Student: The target is a bacterial DUF488 domain-containing protein: MEEQIELFTIGFTQKNAQKFFETLKKSGVQRVIDTRLNNISQLAGFTKKTDLEYFLKIIGNIEYVHILDLAPTKDILDEYKKNKGDWGVYEKKFLQLLANRKIEKKVSPLLIDGACLLCSEPTPHNCHRRLVAEYLNEKWGNIKICHL

The starting design is an 88-residue minibinder: QSPLAEMRRFEDALGEIRRAGGSLADSSNLRAAARLIAGMKSEDAREIVLEMLRDSDEAIFVSREHRLIVVLNREEADSIARAVEELQ

Here is the predicted structure of the unmutated complex.
């Protein structure tokens, strides 16, 4: 792929709704790709899937899609909790999961361009959204990554 | 035509079918979609599209021209993939 793709990431914890949606609008994001394993919990507040999709449309004319192939498995999440949050183990297992799924052959570059990967963590450092962005860039070689 | 331009043309064709209220059960629409895939010069672009049609529970495309996310169910995705194989 020769054209540059612009990919954003965002987390919603430690942001109220105003900050979250204003950040997305200011950035020019066209689409949110939800990478969460669970996005329907009553505890998600404004990020519960049906509410989030509506708010994105109304507030920013931003498209929404949920892609489970970009989410960790329950086993990986449970192991991370048991190992006191050992990020090194999580990172290796999640990158192997992405490779086994061959996600670079299952998502359109057109879907990724102008999109924002969504997860809960406030920063990208210990978050699978960063790993997805970096994995796709490694495979395609043409992604400008912007963590919001 | 770049690989992204070829993919865009296919994904916009899906968007036009959906925007017009059409169906991929219509053999004319099915053949038009399949011809765009079969005619891609970029093997990487063609293989990405075919992999998406064969391996996902739902095949998710975006029409940039029509600003429309196009979700193909398993039956629709399989139908296009088979039509591409028939064009060989």
């Amino acid at each position: 792929m020769e054209e540059q793709i612009e990919l954003f990431t965002i987390g919603f914890t430690q942001k109220n709704a105003q900050k979250f949606f204003e950040t997305l609008k200011k950035s020019g994001v066209q689409r949110v790709i939800d990478t969460r394993l669970n996005n329907i919990s009553q505890l998600a507040g404004f990020t519960k899937k049906t509410d989030l999709e509506y708010f994105l449309k109304i507030i920013g004319n931003i498209e929404y899609v949920h892609i489970l192939d970009l989410a960790p498995t329950k086993d990986i999440l449970d192991e991370y909790k048991k190992n006191k949050g050992d990020w090194g183990v999580y990172e290796k297992k999640f990158l192997q999961l992405l490779a086994n799924r061959k996600i670079e052959k299952k998502v359109s570059p057109l879907l990724i361009d102008g999109a924002c990967l969504l997860c809960s963590e406030p920063t990208p450092h210990n978050c699978h959204r960063r790993l997805v962005a970096e994995y796709l860039n490694e495979k395609w070689g043409n992604i400008k990554i912007c963590h919001l | 035509q770049s690989p992204l331009a070829e993919m865009r043309r296919f994904e916009d064709a899906l968007g036009e079918i959906r925007r017009a209220g059409g169906s991929l059960a219509d053999s004319s629409n099915l053949r038009a979609a399949a011809r765009l895939i079969a005619g891609m010069k970029s093997e990487d672009a063609r293989e990405i599209v075919l992999e998406m049609l064969r391996d996902s529970d739902e095949a998710i495309f975006v029409s940039r021209e029509h600003r429309l996310i196009v979700v193909l169910n398993r039956e629709e995705a399989d139908s296009i993939a088979r039509a591409v194989e028939e064009l060989q």

Where do they meet?

Tutor: The site centres on target residues K105 to L111, where two lysines lead into a largely hydrophobic patch. The binder's first and third helices lie against this stretch, while its strands reach target E63, V65, L111 and D113. Every structure and outcome here is computed, with no measurement behind it.

Student: Call the best design so far the template. How does M to R at position 52, in the third helix, stack up against it?

Tutor: Far behind in predicted binding. Binder M52 nestles against target K106, V107 and S108, whereas the arginine candidate has no reliable pose. A positive charge probably suits this snug spot beside lysines poorly.

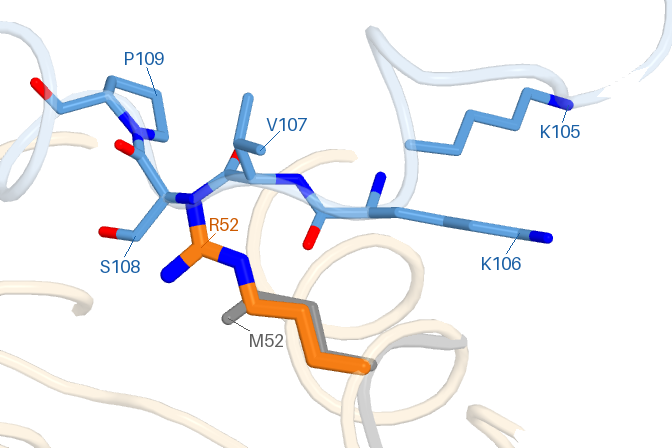
M to R at position 52 is overlaid on the template's pose, with the old side chain gray, the new one orange and target K105 to P109 blue. Here and below, any dashes link polar atoms that lie close in one sampled model; the text counts only contacts that most of the models share.

Student: What should happen to engagement with L to G at position 4 and R to D at position 64?

Tutor: It is predicted to be much weaker. In the template, first-helix L4 touches target M1, E3 and P109, and loop residue R64 forms a salt bridge with target D113. The candidate cannot be placed confidently. Glycine removes packing and aspartate may repel D113, so either could be responsible.

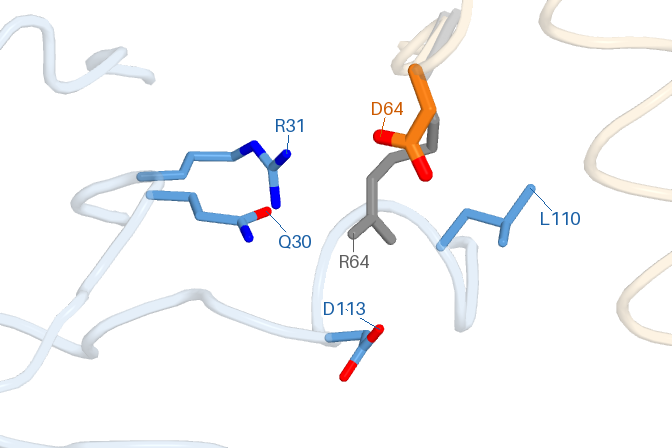
R to D at position 64 is overlaid on the template's pose near target Q30, R31, L110 and D113.

Student: Does E to W at position 51, with R to M at position 64, impair binding?

Tutor: Yes, predicted binding is severely impaired. Binder E51 rests against target K105, but no dependable pose emerges after the edits. Tryptophan replaces an acid beside that lysine, and methionine cannot form a salt bridge with target D113. Their effects cannot be separated.

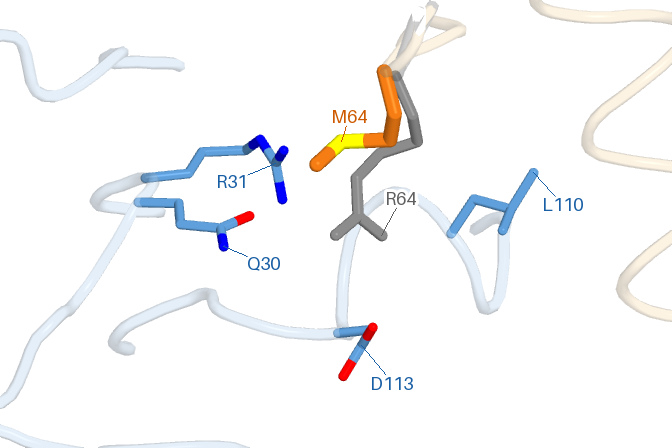
R to M at position 64 is overlaid on the template's pose beside target Q30, R31, L110 and D113.

Student: Can a candidate with L to A at position 30 and L to R at position 68 out-bind the template?

Tutor: Yes, by a wide predicted margin, and it becomes the template. Position 30, in the second helix, has no lasting target contact either way. On the second strand, L68 grazes target E63, while R68 has no steady partner. Elsewhere, binder P3 and L4 gain contacts with target E3 and I5, though binder E51 and R64 each give up a contact. The benefit may be indirect, and neither edit can take sole credit.

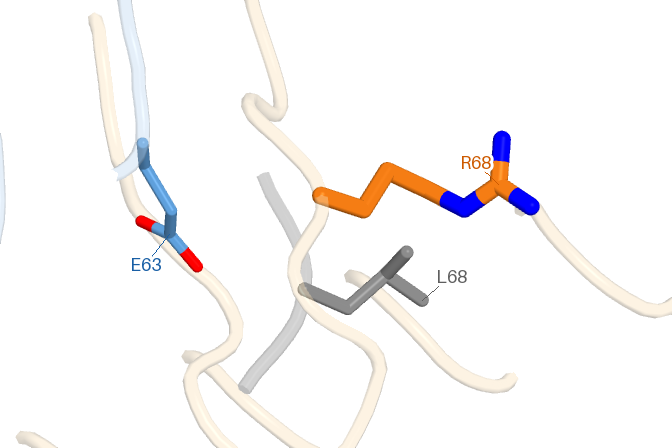
L to R at position 68 appears with target E63.

Student: Is E to K at position 51, with F to I at position 61, a gain in affinity?

Tutor: No, predicted affinity falls sharply. Binder E51 now only brushes target K105, and F61, on the first strand, lies against target S108. The candidate has no trustworthy pose. The new lysine might repel K105, and isoleucine might fail to fill the ring's space.

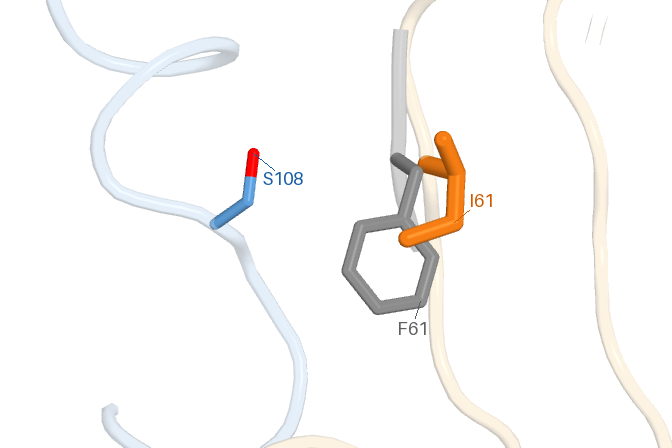
F to I at position 61 is overlaid on the template's pose by target S108.

Student: Is the effect of S to H at position 56 and R to S at position 67 positive, negative or null?

Tutor: Strongly negative for predicted affinity. Binder loop residue S56 touches target K106, which histidine does not. R67, on the second strand, hydrogen-bonds to target N61 and pairs with target E63, whereas the short serine scarcely reaches E63. The pose shifts, perhaps because both footholds go together.

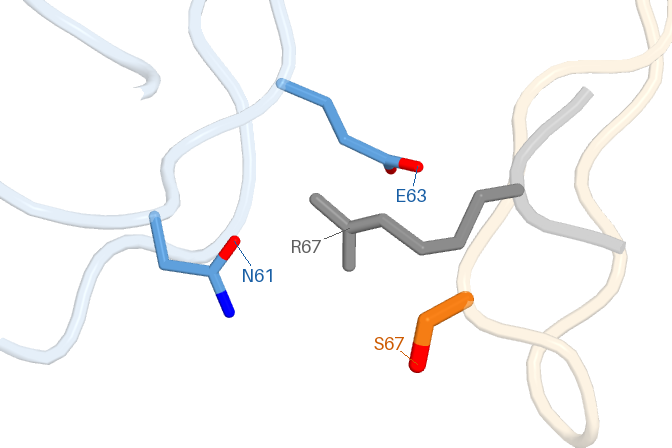
R to S at position 67 is shown with target N61 and E63.

Student: How does M to Q at position 7, with R to A at position 67, compare with the template?

Tutor: It is predicted to trail far behind. First-helix M7 leans on target P109, and glutamine is a more polar partner for that ring. Alanine cannot reproduce the bonds to target N61 and E63. Both are plausible costs, but there is no convincing pose to inspect.

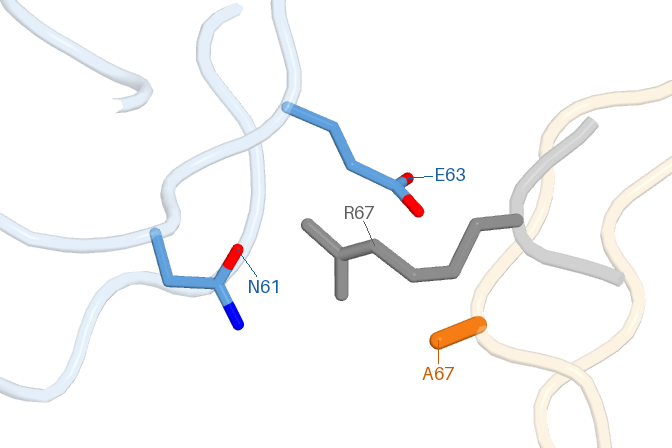
R to A at position 67 is shown with target N61 and E63.

Student: What do you predict for F to T at position 61 alone?

Tutor: Probably much weaker engagement. Binder F61 covers target S108, and with threonine the complex becomes uncertain. This single edit suggests that the large ring matters, perhaps also for the binder's fold, which fits the isoleucine candidate too.

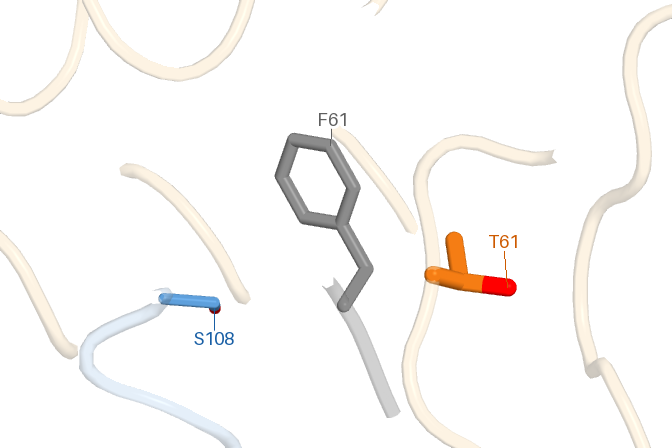
F to T at position 61 appears beside target S108.

Student: Do R to M at position 8 and I to Y at position 48 impair binding?

Tutor: Yes, modelled binding is weaker. First-helix position 8 touches target L110 with either residue. In the third helix, I48 meets target M1 and P109; tyrosine keeps P109 and hydrogen-bonds to target W140 and the E104 backbone. However, binder D55 loses its salt bridge to target K105, and binder P3 and L4 lose packing. The new bonds apparently do not compensate.

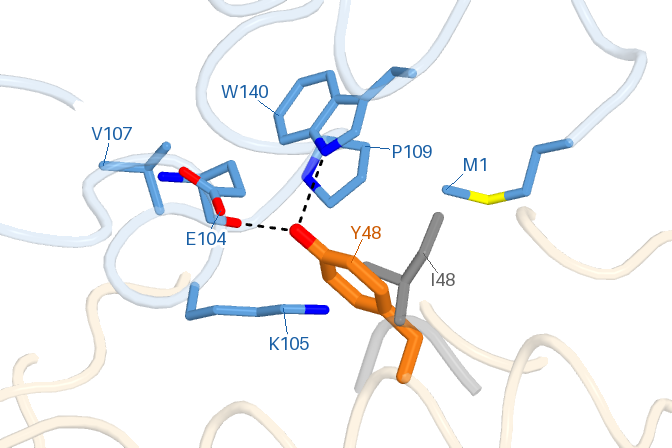
I to Y at position 48 is shown among target M1, E104, K105, V107, P109 and W140.

Student: Can E to I at loop position 58 beat the template?

Tutor: No, it is predicted to fall far short. Both residues merely skim target K106, so local contacts do not explain it. Farther away, binder P3 and L4 lose contacts with target E3 and I5, although binder S2 gains packing against E3.

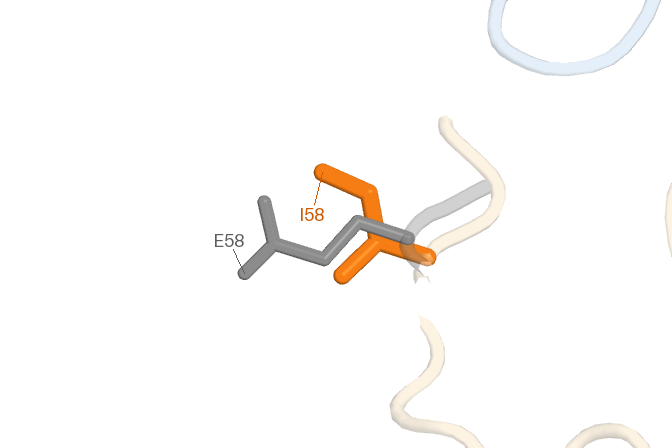
E to I at position 58 is shown with no target residue near enough to draw.

Student: Do D to G at position 55 and E to L at position 58 raise affinity?

Tutor: No, they greatly reduce expected affinity. Glycine removes the third helix's salt bridge to target K105 and may loosen that helix. Leucine only grazes target K105 and K106. Both candidates with a hydrophobic residue at position 58 fare badly, though here the glycine may share responsibility.

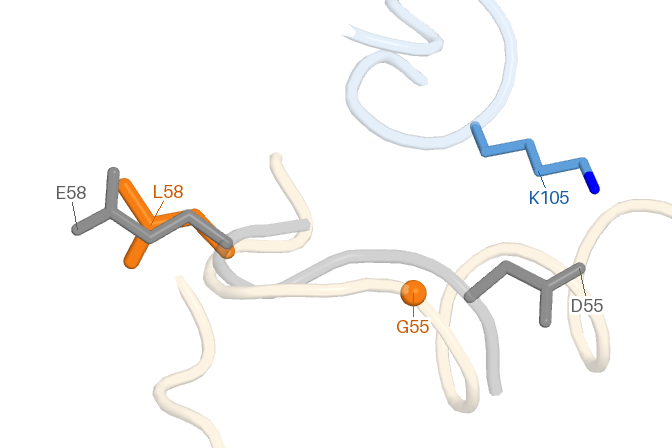
D to G at position 55 and E to L at position 58 appear with target K105.

Student: Is D to K at position 44, in the third helix, positive, negative or null for affinity?

Tutor: Positive in the prediction, so this candidate becomes the template. Binder D44 lightly touches target M1 and E2, while lysine brushes target M1, K139 and W140. Binder E51 also regains its packing against target K105. Removing an acid near target E2 may help, but such faint contacts leave the reason uncertain.

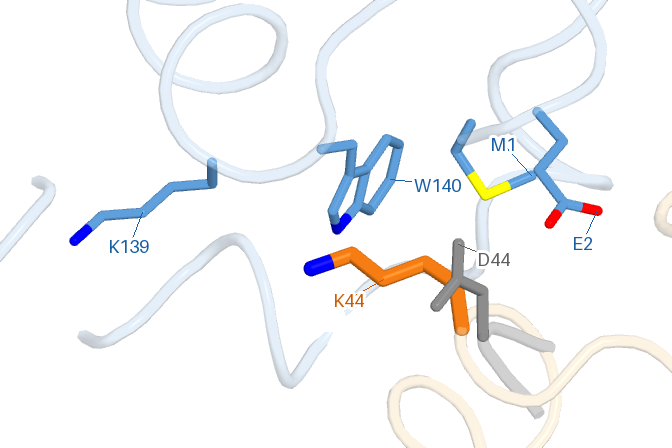
D to K at position 44 is shown with target M1, E2, K139 and W140.

Student: How does L to K at position 4 stack up?

Tutor: Roughly level in predicted binding, so the template stays. Binder L4 fits among target E3, I5, P109, L110 and D113. Lysine gives up I5 and P109 but keeps E3 and L110, adding a salt bridge to D113 and a hydrogen bond to the target's Q4 backbone. Polar gains seem to offset lost packing.

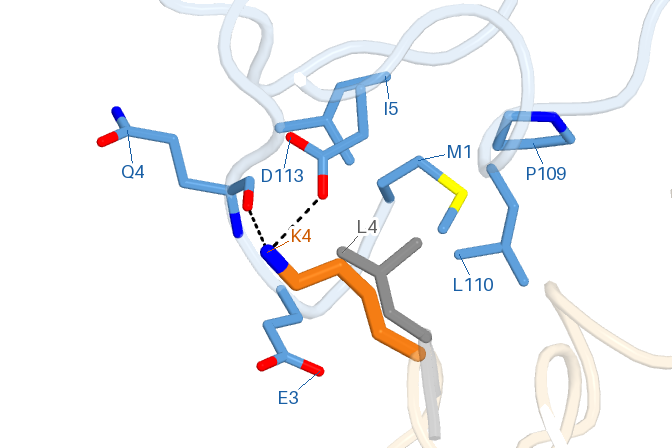
L to K at position 4 appears among target E3, Q4, I5, P109, L110 and D113.

Student: What consequence do you expect from E to H at position 11 and I to V at position 60?

Tutor: Weaker engagement is expected. In the first helix, histidine keeps the glutamate's contacts with target S108 and L110. First-strand I60 touches target I67 and L111 and makes backbone hydrogen bonds with target K106 and S108. The smaller valine loses I67 and the S108 bond. That may loosen the strand, but the histidine could also contribute.

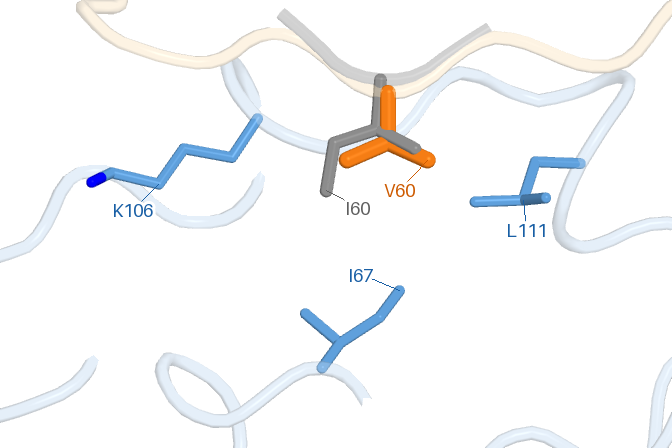
I to V at position 60 is shown with target I67, K106 and L111.

Student: Does V to P at position 62, on the same strand, impair binding?

Tutor: Yes, computed binding suffers. Binder V62 sits against target R31, L110 and L111, and proline keeps only the leucines. Binder L4, R8 and R64 also lose packing around target P109 and L110. Proline restricts the backbone and lacks an amide hydrogen, so it may distort the strand.

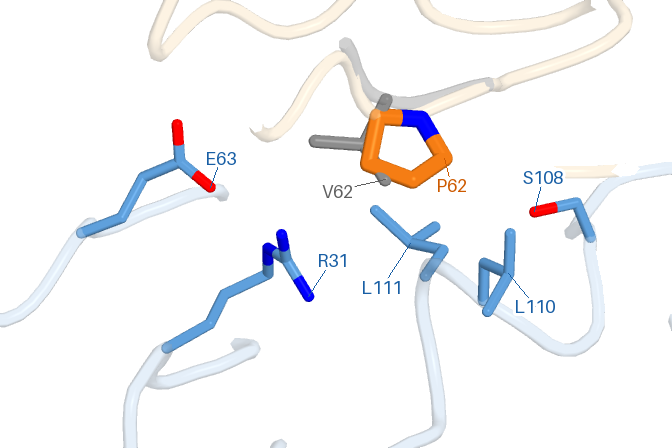
V to P at position 62 appears with target R31, E63, S108, L110 and L111.

Student: Can L to D at position 4 out-bind the template?

Tutor: No, its predicted binding falls far short. Leucine lies between the target's acidic E3 and D113, and aspartate yields no credible pose. Charge repulsion would explain why this spot accepts lysine but not aspartate.

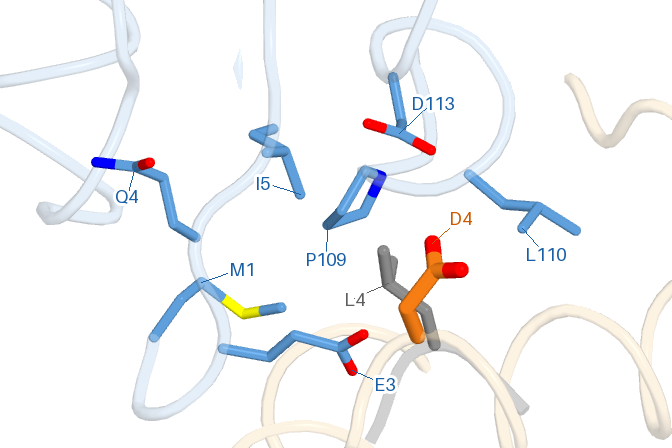
L to D at position 4 is overlaid on the template's pose among target E3, I5, P109, L110 and D113.

Student: Is S to R at position 2 an affinity gain?

Tutor: No, predicted affinity is about unchanged, and the template keeps serine. In the binder's opening loop, a hydrogen bond to target E3 becomes a salt bridge. Near flexible chain ends, that exchange may be worth little.

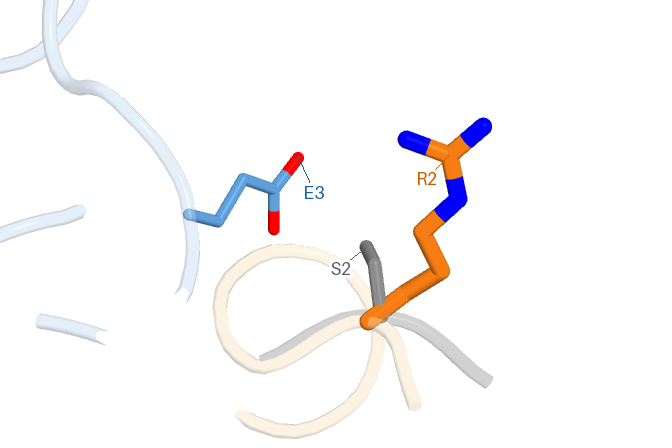
S to R at position 2 is shown beside target E3.

Student: Is the effect of L to W at position 4 positive, negative or null?

Tutor: Negative for modelled affinity. Tryptophan keeps leucine's packing with target E3, I5, P109 and L110, but not D113. Binder S2 and P3 lose their hold on E3, and binder R8 leaves L110, suggesting that the bulky ring displaces its neighbours.

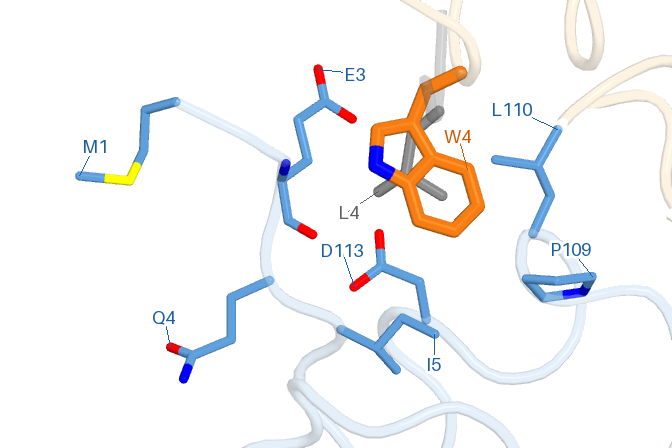
L to W at position 4 appears among target E3, I5, P109, L110 and D113.

Student: Where does I to T at position 60 stand against the template?

Tutor: About even in predicted binding, so it is not carried forward. Threonine loses target I67 but keeps target L111 and the backbone bonds to target K106 and S108. Alongside the valine candidate, this suggests that backbone pairing matters more than reaching I67. Binder R67 also loses its salt bridge to target E63 without evident cost.

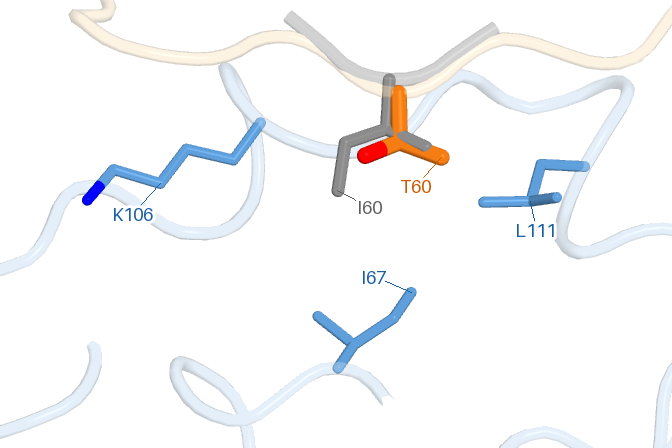
I to T at position 60 is shown with target I67, K106 and L111.

Student: Which design ranks highest overall?

Tutor: The one combining L to A at position 30, D to K at position 44 and L to R at position 68. It is predicted to bind far better than the start: QSPLAEMRRFEDALGEIRRAGGSLADSSNARAAARLIAGMKSEKAREIVLEMLRDSDEAIFVSREHRRIVVLNREEADSIARAVEELQ

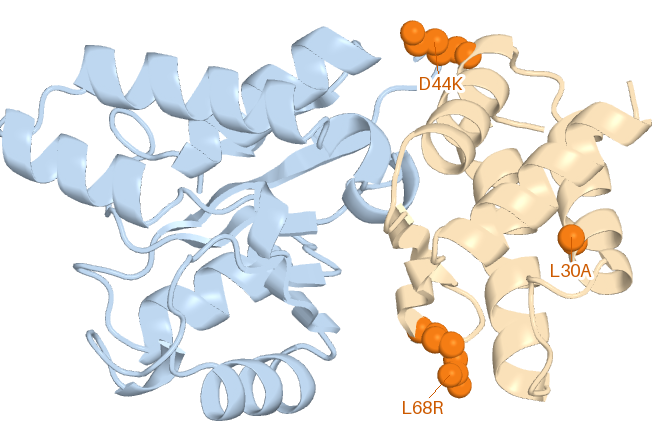
The whole final complex shows the target in pale blue and the binder in pale orange, with side chains that differ from the start as orange spheres.

Student: So what does this target want from a binder?

Tutor: The predictions favor hydrophobic cover over target V107 to L111, supplied by binder L4, M7, I48, M52, I60, F61 and V62. Single edits support methionine at 52, the aromatic ring at 61 and valine over proline at 62. Position 4 takes leucine or lysine, and position 60 tolerates threonine with its backbone pairing intact.

Around that core, the favored design matches charges, pairing binder D55 with target K105, binder R64 with target D113, and binder R67 with target E63, although edits to these residues come only in pairs. It also has A30, K44, E58 and R68, which make little or no direct contact. The predictions argue against an acid or a bulky ring at position 4, arginine at 52, hydrophobic residues at 58, and small side chains in place of F61 or R67.